# Mutating a nanobody against an NADH:ubiquinone oxidoreductase subunit domain

The target is a Eubacteriales protein containing an NADH:ubiquinone oxidoreductase 30 kDa subunit domain, and the sequence used may be only one domain of it.

Target sequence: MAEIINPADVLIDIDVTELLPKVMEFKTNGYRISQACAAYINEKYELSYSFTDLNTYEFITLRVVIDVDTEVPSISEIIPAAVFYENEMKELFGVKIKMINLDYDNKLYRINAKAPLGPKEGN

The site centres on the target's helical stretch from Thr17 to Asn29, with neighbouring strands and loops. The binder is a nanobody, numbered sequentially rather than by an antibody scheme.

Starting design: QVQLQESGGGLVQAGGSLRLSCAVSGSFSSIFSAGWYRQAPGKQREFVASIFIKGNTLYRDSVKGRFTISRDNAKNTVYLQMNSLKPEDTAVYYCNALLRNRSPPGRIKHYWGQGTQVTVSS

Computed backbone of the complex, before any changes:
């Protein structure tokens, strides 16, 4: 008998350098961001980026553990709505978030501006 | 058990080419995504390239146009073709993958290879 996959929490610990590629992977595979947050634990930041597949209800969290002075790339060029979560990370915890331009094979997507500062291509 | 086995590293002169391979073996149902990272001595590990299940690719700016990532699903192998190599490409290259398990079905697991040395001499 086939088992329906429970919407179990799946926690994947990643290095900060994996964040942008992994966020792109989940977005490209039809997941939507459902939450992102920071926690200050044991003198480090734990950053969580949670994704949900609306068809299967699979819930997956990417967790990055960083020193407080580590810069983290913004995911807002991949997922513009994440800017709200990132502002909370910056304002409430002091996480250092850096805007970067993504450069990727755009068979499905393209980022056209070298330094986009607004909703130029997306909503 | 799942294994990521890198191969294809070595010593090459500037301007030369190498092709790295990452063979994925063991009990898994599919490669959700795979890619390459590199780390030079004394430096932070950095992203190089990745390929997604739908075939989309992503490259670090410094390698765009010189490196090409591809996959052969029949062989469960991911390749990194590195052309026009420069001394600053010298690093240990690591394969990285998210795989869906066969048992329990559908769970995503995170794997690293052991790395392969690439040395580009001037």
């Amino acid at each position: 008998m086939a088992e329906i996959i429970n919407p179990a929490d799946v926690l994947i610990d990643i290095d900060v350098t994996e964040l942008l590629p992994k966020v792109m992977e989940f977005k490209t595979n039809g997941y939507r961001i459902s939450q992102a947050c920071a926690a200050y634990i044991n003198e480090k930041y734990e950053l969580s980026y949670s994704f949900t597949d609306l068809n299967t209800y699979e819930f997956i969290t990417l967790r990055v553990v960083i020193d407080v002075d580590t810069e983290v790339p913004s995911i807002s060029e991949i997922i513009p709505a994440a800017v709200f979560y990132e502002n909370e990370m910056k304002e409430l915890f002091g996480v250092k978030i850096k805007m970067i331009n993504l450069d990727y094979d755009n068979k499905l997507y393209r980022i056209n501006a070298k330094a986009p500062l607004g909703p130029k291509e997306g909503n | 058990q799942v294994q990521l086995q890198e191969s294809g590293g070595g010593l090459v002169q500037a301007g030369g080419s190498l092709r790295l391979s990452c063979a994925v073996s063991g009990s898994f149902s599919s490669i959700f995504s795979a890619g390459w990272y590199r780390q030079a001595p004394g430096k932070q590990r950095e992203f190089v390239a990745s390929i997604f299940i739908k075939g989309n690719t992503l490259y670090r700016d410094s390698v765009k146009g010189r490196f090409t990532i591809s996959r052969d699903n029949a062989k469960n192998t991911v390749y990194l073709q590195m052309n026009s190599l420069k001394p600053e490409d010298t690093a240990v290259y690591y394969c990285n993958a998210l795989l869906r398990n066969r048992s329990p079905p559908g769970r995503i697991k995170h794997y690293w290879g052991q790395g392969t040395q690439v040395t580009v001499s001037s």

All structures and binding effects here are computed, not measured, and may be mistaken. Each round mutates the best design so far and is judged against it.

## Round 1: p.Ile53Pro

What does proline do at this CDR2 position?

Result: The mutation is predicted to be tolerated. Isoleucine only grazes target Asn29, and proline rests against it, but the closer contact brings no evident benefit. The starting design stays.

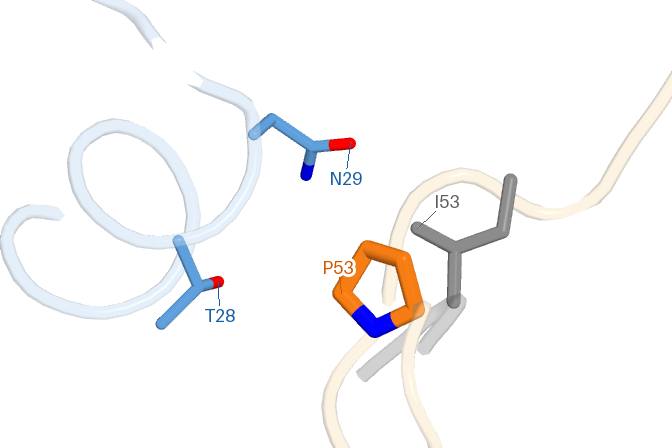
p.Ile53Pro near target Thr28 and Asn29, with the old side chain gray, the new one orange and target residues blue. These views use one predicted model apiece and draw its polar contacts as dashes; the text counts only contacts that most of the models share.

## Round 2: p.Asn96Thr

How does threonine compare with asparagine in CDR3?

Result: Predicted affinity hardly changes, and the mutation is not kept. Asparagine's hydrogen bonds to target Glu18 and Lys22 disappear, and the binder shifts, bringing its Leu58 against target Met24. Those bonds seem dispensable in this design.

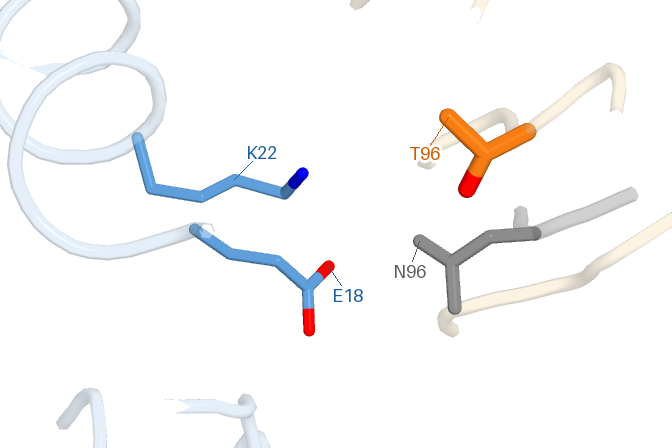
p.Asn96Thr with target Glu18 and Lys22.

## Round 3: p.Leu98Asn

What follows when this CDR3 leucine becomes polar?

Result: Predicted affinity falls sharply. Leucine lies against target Ile12, Lys22 and Phe26, whereas asparagine reaches only Ile12, and the binder moves. An amide probably covers this greasy patch poorly. Leu98 stays.

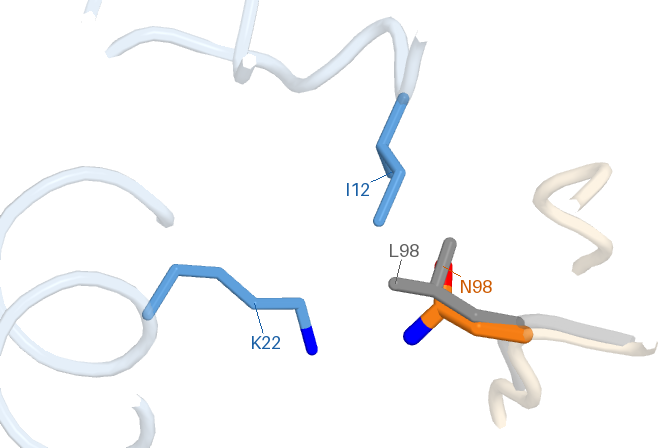
p.Leu98Asn with target Ile12 and Lys22, the old binder overlaid on the new pose.

## Round 4: p.His110Asn

What happens when an amide replaces this CDR3 ring?

Result: The mutation is predicted to be advantageous and is carried forward. Asparagine gives up histidine's contacts with target Ile12 and Ile14 but retains hydrogen bonds to Glu18 and the Asp13 backbone. As the binder resettles, its Tyr37 hydrogen-bonds to target Lys22 and its Ser50 to target Glu25. The smaller side chain may permit this new seating.

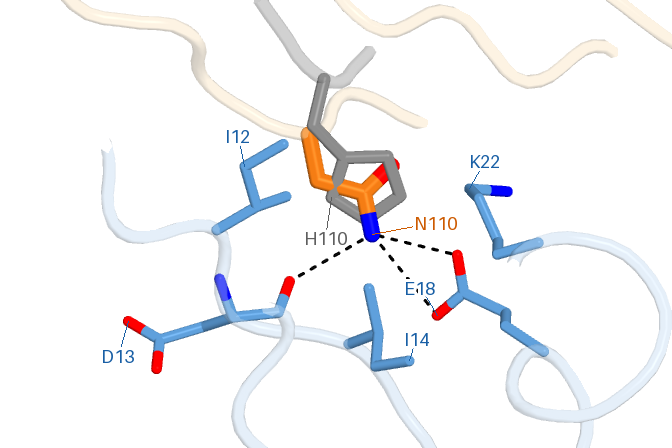
p.His110Asn with target Ile12, Asp13, Ile14, Glu18 and Lys22.

## Round 5: p.Gly106Ser

Does adding a side chain here in CDR3 matter?

Result: Serine is predicted to be tolerated, without gain, so glycine stays. Glycine skims target Val10, and serine only brushes Val10 and Glu58, suggesting a peripheral position.

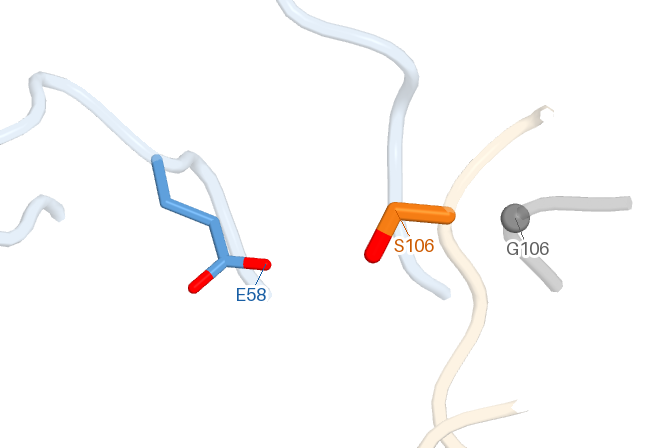
p.Gly106Ser with target Glu58.

## Round 6: p.Ile108Lys

How does a positive charge fare at this CDR3 position?

Result: Predicted affinity falls, so isoleucine stays. Lysine leaves target Val10 and Ile12 to form a salt bridge with Glu58, a hydrogen bond with Tyr31 and a contact with Ile60. Binder Tyr37 also loses its hold on target Pro21 and Lys22. The new polar links apparently cannot repay these losses.

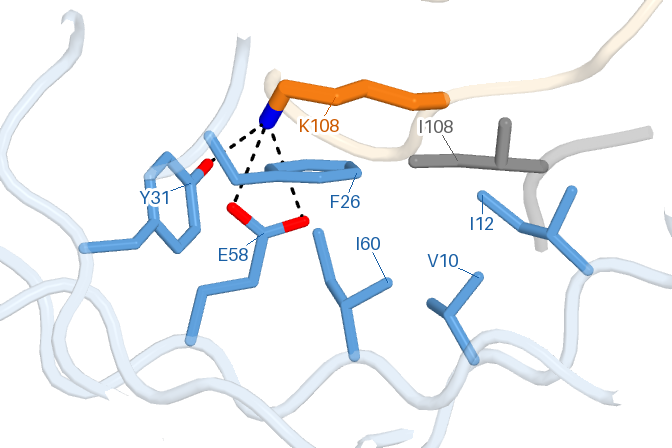
p.Ile108Lys with target Val10, Ile12, Phe26, Tyr31, Glu58 and Ile60.

## Round 7: p.Ile53Tyr

What does an aromatic ring do at this CDR2 position?

Result: Predicted affinity rises, and Tyr53 joins Asn110 in the best design so far. Neither the old nor the new side chain touches the target steadily. Neighbouring binder Lys54 gains a salt bridge to target Asp53, while binder Phe32 leaves target Tyr31. The effect may be indirect, but the contacts do not establish its cause.

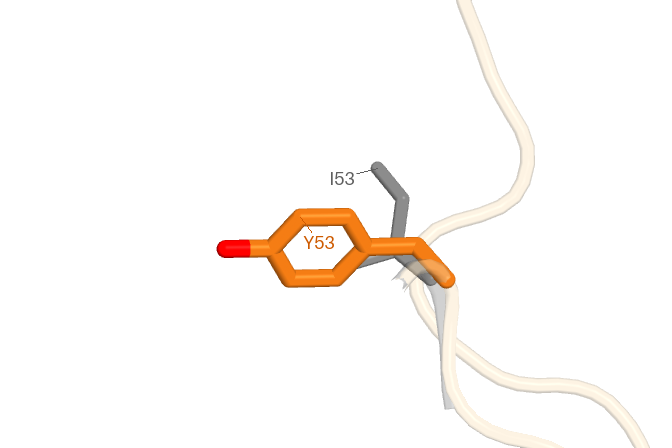
p.Ile53Tyr, with no target residue near enough to draw.

## Round 8: p.Asn110Lys

How does lysine compare with the recently introduced asparagine?

Result: The mutation is predicted to be damaging and is dropped. Lysine keeps the hydrogen bond to the target's Asp13 backbone and forms a salt bridge with Glu18, but binder Tyr37 loses its bond to target Lys22. The longer, charged side chain may disturb that arrangement.

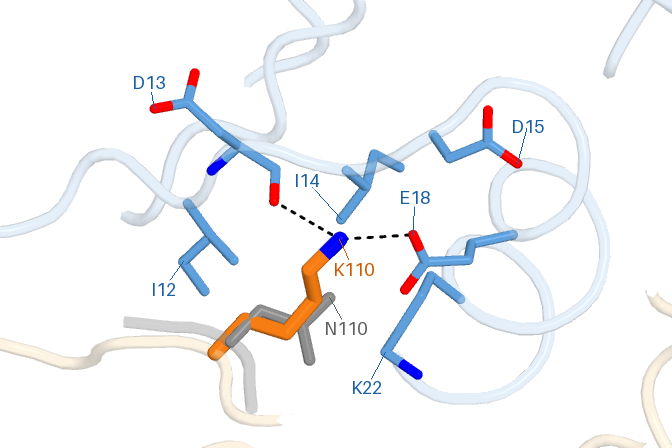
p.Asn110Lys with target Ile12, Asp13, Ile14, Asp15, Glu18 and Lys22.

## Round 9: p.Ile108Pro

What is the effect of proline in this part of CDR3?

Result: A large fall in affinity is predicted, and Ile108 stays. Proline contacts target Ile12 but loses Val10. The binder shifts, breaking hydrogen bonds from its Ser50 and Asn56 to target Glu25 and Asn29. Proline's constrained backbone may reshape the loop, with consequences across the interface.

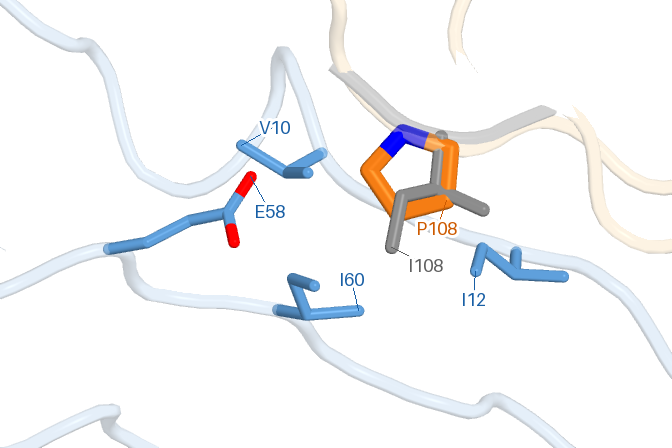
p.Ile108Pro with target Val10, Ile12, Glu58 and Ile60, the old binder overlaid on the new pose.

## Round 10: p.Asn96Arg

How does a long, basic side chain fare at position 96?

Result: Arginine is predicted to be severely damaging and is discarded. It trades asparagine's hydrogen bond to target Lys22 for a salt bridge with Glu18. Meanwhile, binder Tyr37 and Asn110 lose their bonds to those target residues. Since threonine was tolerated earlier, bulk or charge is a likelier cause than the missing amide.

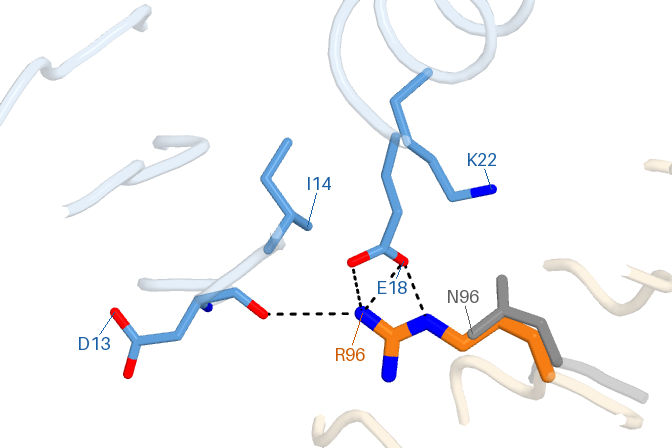
p.Asn96Arg with target Asp13, Ile14, Glu18 and Lys22.

## Round 11: p.Ser33Phe

What happens when this CDR1 serine becomes aromatic?

Result: Predicted affinity falls, so serine stays. Its hydrogen bond to target Glu25 gives way to simple contact with the ring. A carboxylate is probably better served by a hydroxyl than by a nonpolar surface.

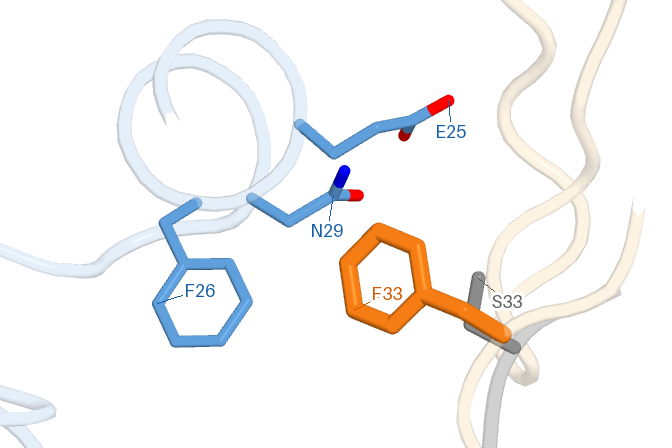
p.Ser33Phe with target Glu25, Phe26 and Asn29.

## Round 12: p.Ile51Leu

Does side-chain branching matter at this CDR2 position?

Result: Leucine is predicted to be tolerated but offers no advantage and is not kept. Isoleucine has only a glancing contact with target Glu25, and leucine has no lasting one, so little seems at stake.

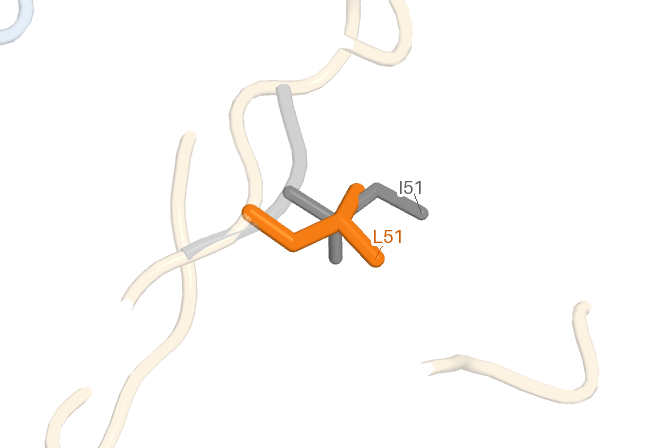
p.Ile51Leu, with no target residue near enough to draw.

## Round 13: p.Ser50Gly

What follows from removing this CDR2 side chain?

Result: The mutation is predicted to be damaging, and Ser50 stays. The hydrogen bond to target Glu25 vanishes and the binder shifts. New contacts, including binder Asn56 bonding to the target's Thr28 backbone, apparently do not compensate.

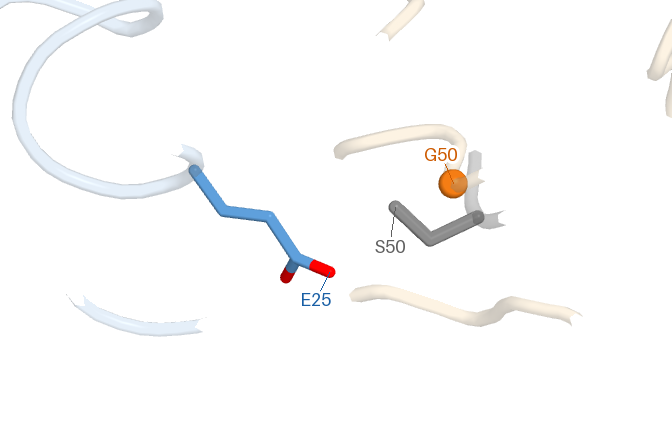
p.Ser50Gly with target Glu25.

## Round 14: p.Ser50Ala

What does alanine do at the same position?

Result: Predicted affinity falls here too, so serine is retained. Alanine cannot hydrogen-bond to target Glu25, and binder Phe32 and Phe52 change partners as the pose moves. Together with glycine, this points to the hydroxyl as the useful feature.

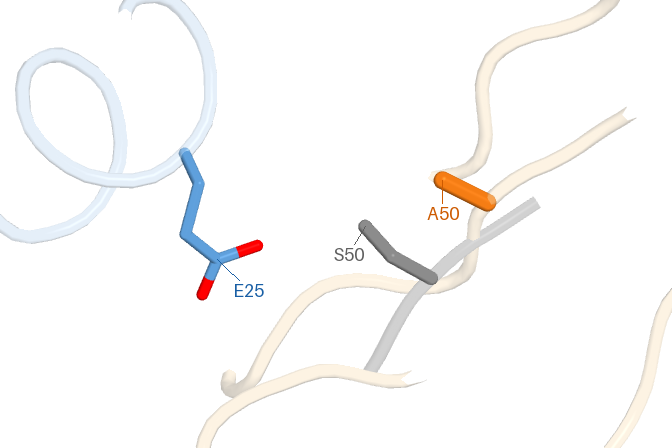
p.Ser50Ala with target Glu25.

## Round 15: p.Asn96Trp

How does a large, uncharged ring fare at position 96?

Result: Predicted affinity falls steeply, and Asn96 stays. Tryptophan leans on target Lys22 instead of hydrogen-bonding to it. The binder's framework loses links from Tyr37, Gln44 and Arg45 to target Lys22, Thr17 and Asp15, respectively. Crowding would account for both this outcome and arginine's.

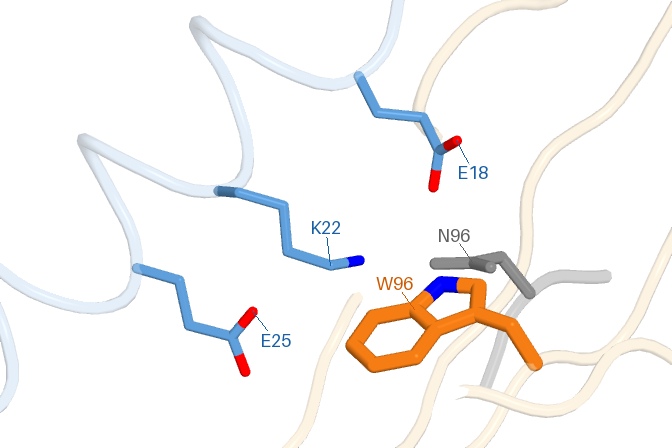
p.Asn96Trp with target Glu18, Lys22 and Glu25.

## Round 16: p.Ile108Glu

What does a negative charge do at position 108?

Result: Glutamate is predicted to be damaging and is not kept. It still touches target Val10 and Ile12 but sits near the like-charged Glu58. Binder Tyr37 and Asn110 lose hydrogen bonds to target Lys22 and Asp13, though new polar links form elsewhere. With either charge disfavored, this spot appears to suit a nonpolar side chain.

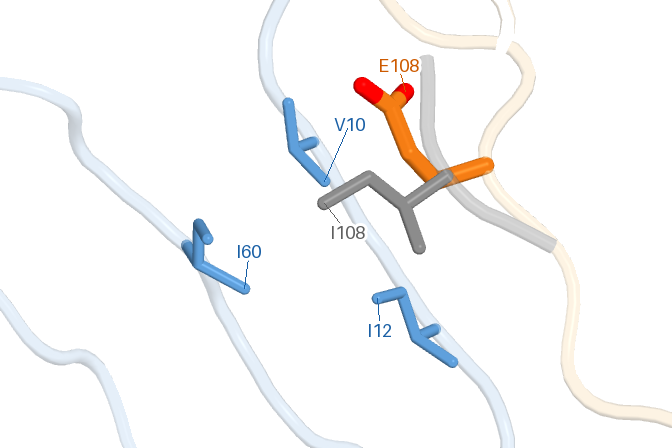
p.Ile108Glu with target Val10, Ile12 and Ile60.

## Round 17: p.Leu98Tyr

How does tyrosine compare with leucine in CDR3?

Result: Predicted affinity falls, so leucine stays. Tyrosine keeps the contacts with target Ile12 and Lys22 and adds a hydrogen bond to Glu18. However, the binder shifts, its Tyr37 and Asn96 release target Lys22, and its Asn110 releases the target's Asp13 backbone. The ring is probably too large for this seating.

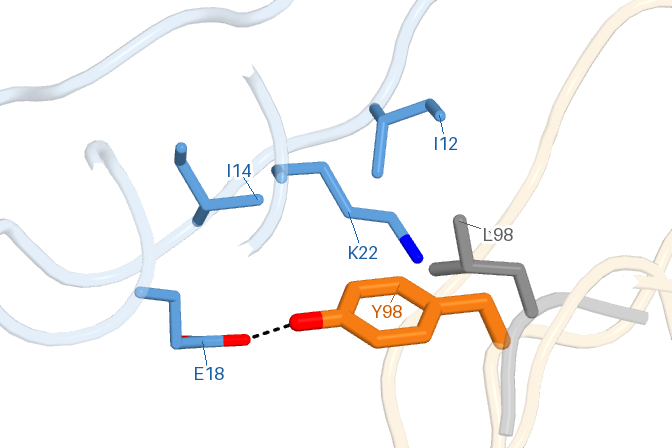
p.Leu98Tyr with target Ile12, Ile14, Glu18 and Lys22.

## The final design: p.Ile53Tyr + p.His110Asn

The best design overall carries these mutations from rounds 4 and 7. It is predicted to bind far better than the start, and its interface is modelled with confidence.

Final sequence: QVQLQESGGGLVQAGGSLRLSCAVSGSFSSIFSAGWYRQAPGKQREFVASIFYKGNTLYRDSVKGRFTISRDNAKNTVYLQMNSLKPEDTAVYYCNALLRNRSPPGRIKNYWGQGTQVTVSS

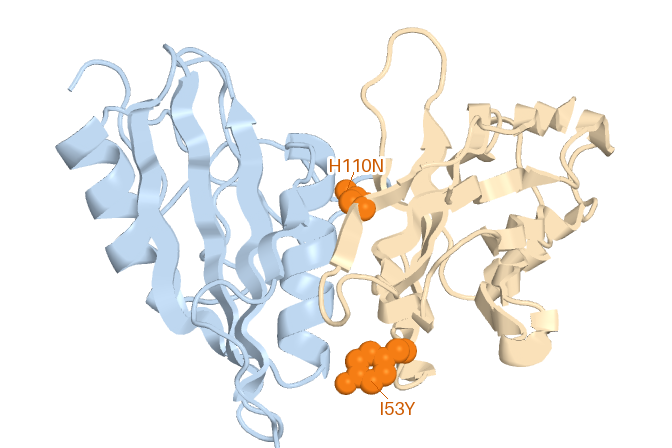
The final complex, with the target pale blue, the binder pale orange and the side chains at p.Ile53Tyr + p.His110Asn as orange spheres.

## What this target wants from a binder

The predictions favor aliphatic side chains at binder Leu98 and Ile108, covering target Ile12 along with Lys22 and Val10. They favor compact polar residues around that patch: binder Asn110 for target Glu18 and the Asp13 backbone, a small residue such as Asn96 beside target Lys22, and hydroxyls at binder Ser33 and Ser50 for target Glu25. Binder Tyr53 is favored despite having no steady contact.

Binder Phe32, Tyr37, Phe47, Phe52 and Trp112 supply aromatic contacts, and Arg45, Lys54 and Arg100 supply salt bridges, though none was mutated. The bond from binder Tyr37 to target Lys22 looks worth preserving, since its loss often accompanies a fall in predicted affinity.

The predictions disfavor bulk at binder position 96, asparagine or tyrosine at 98, charge or proline at 108, lysine at 110, and the tested replacements for the serines at 33 and 50. A new salt bridge or hydrogen bond is no assurance of a predicted gain when it displaces existing contacts.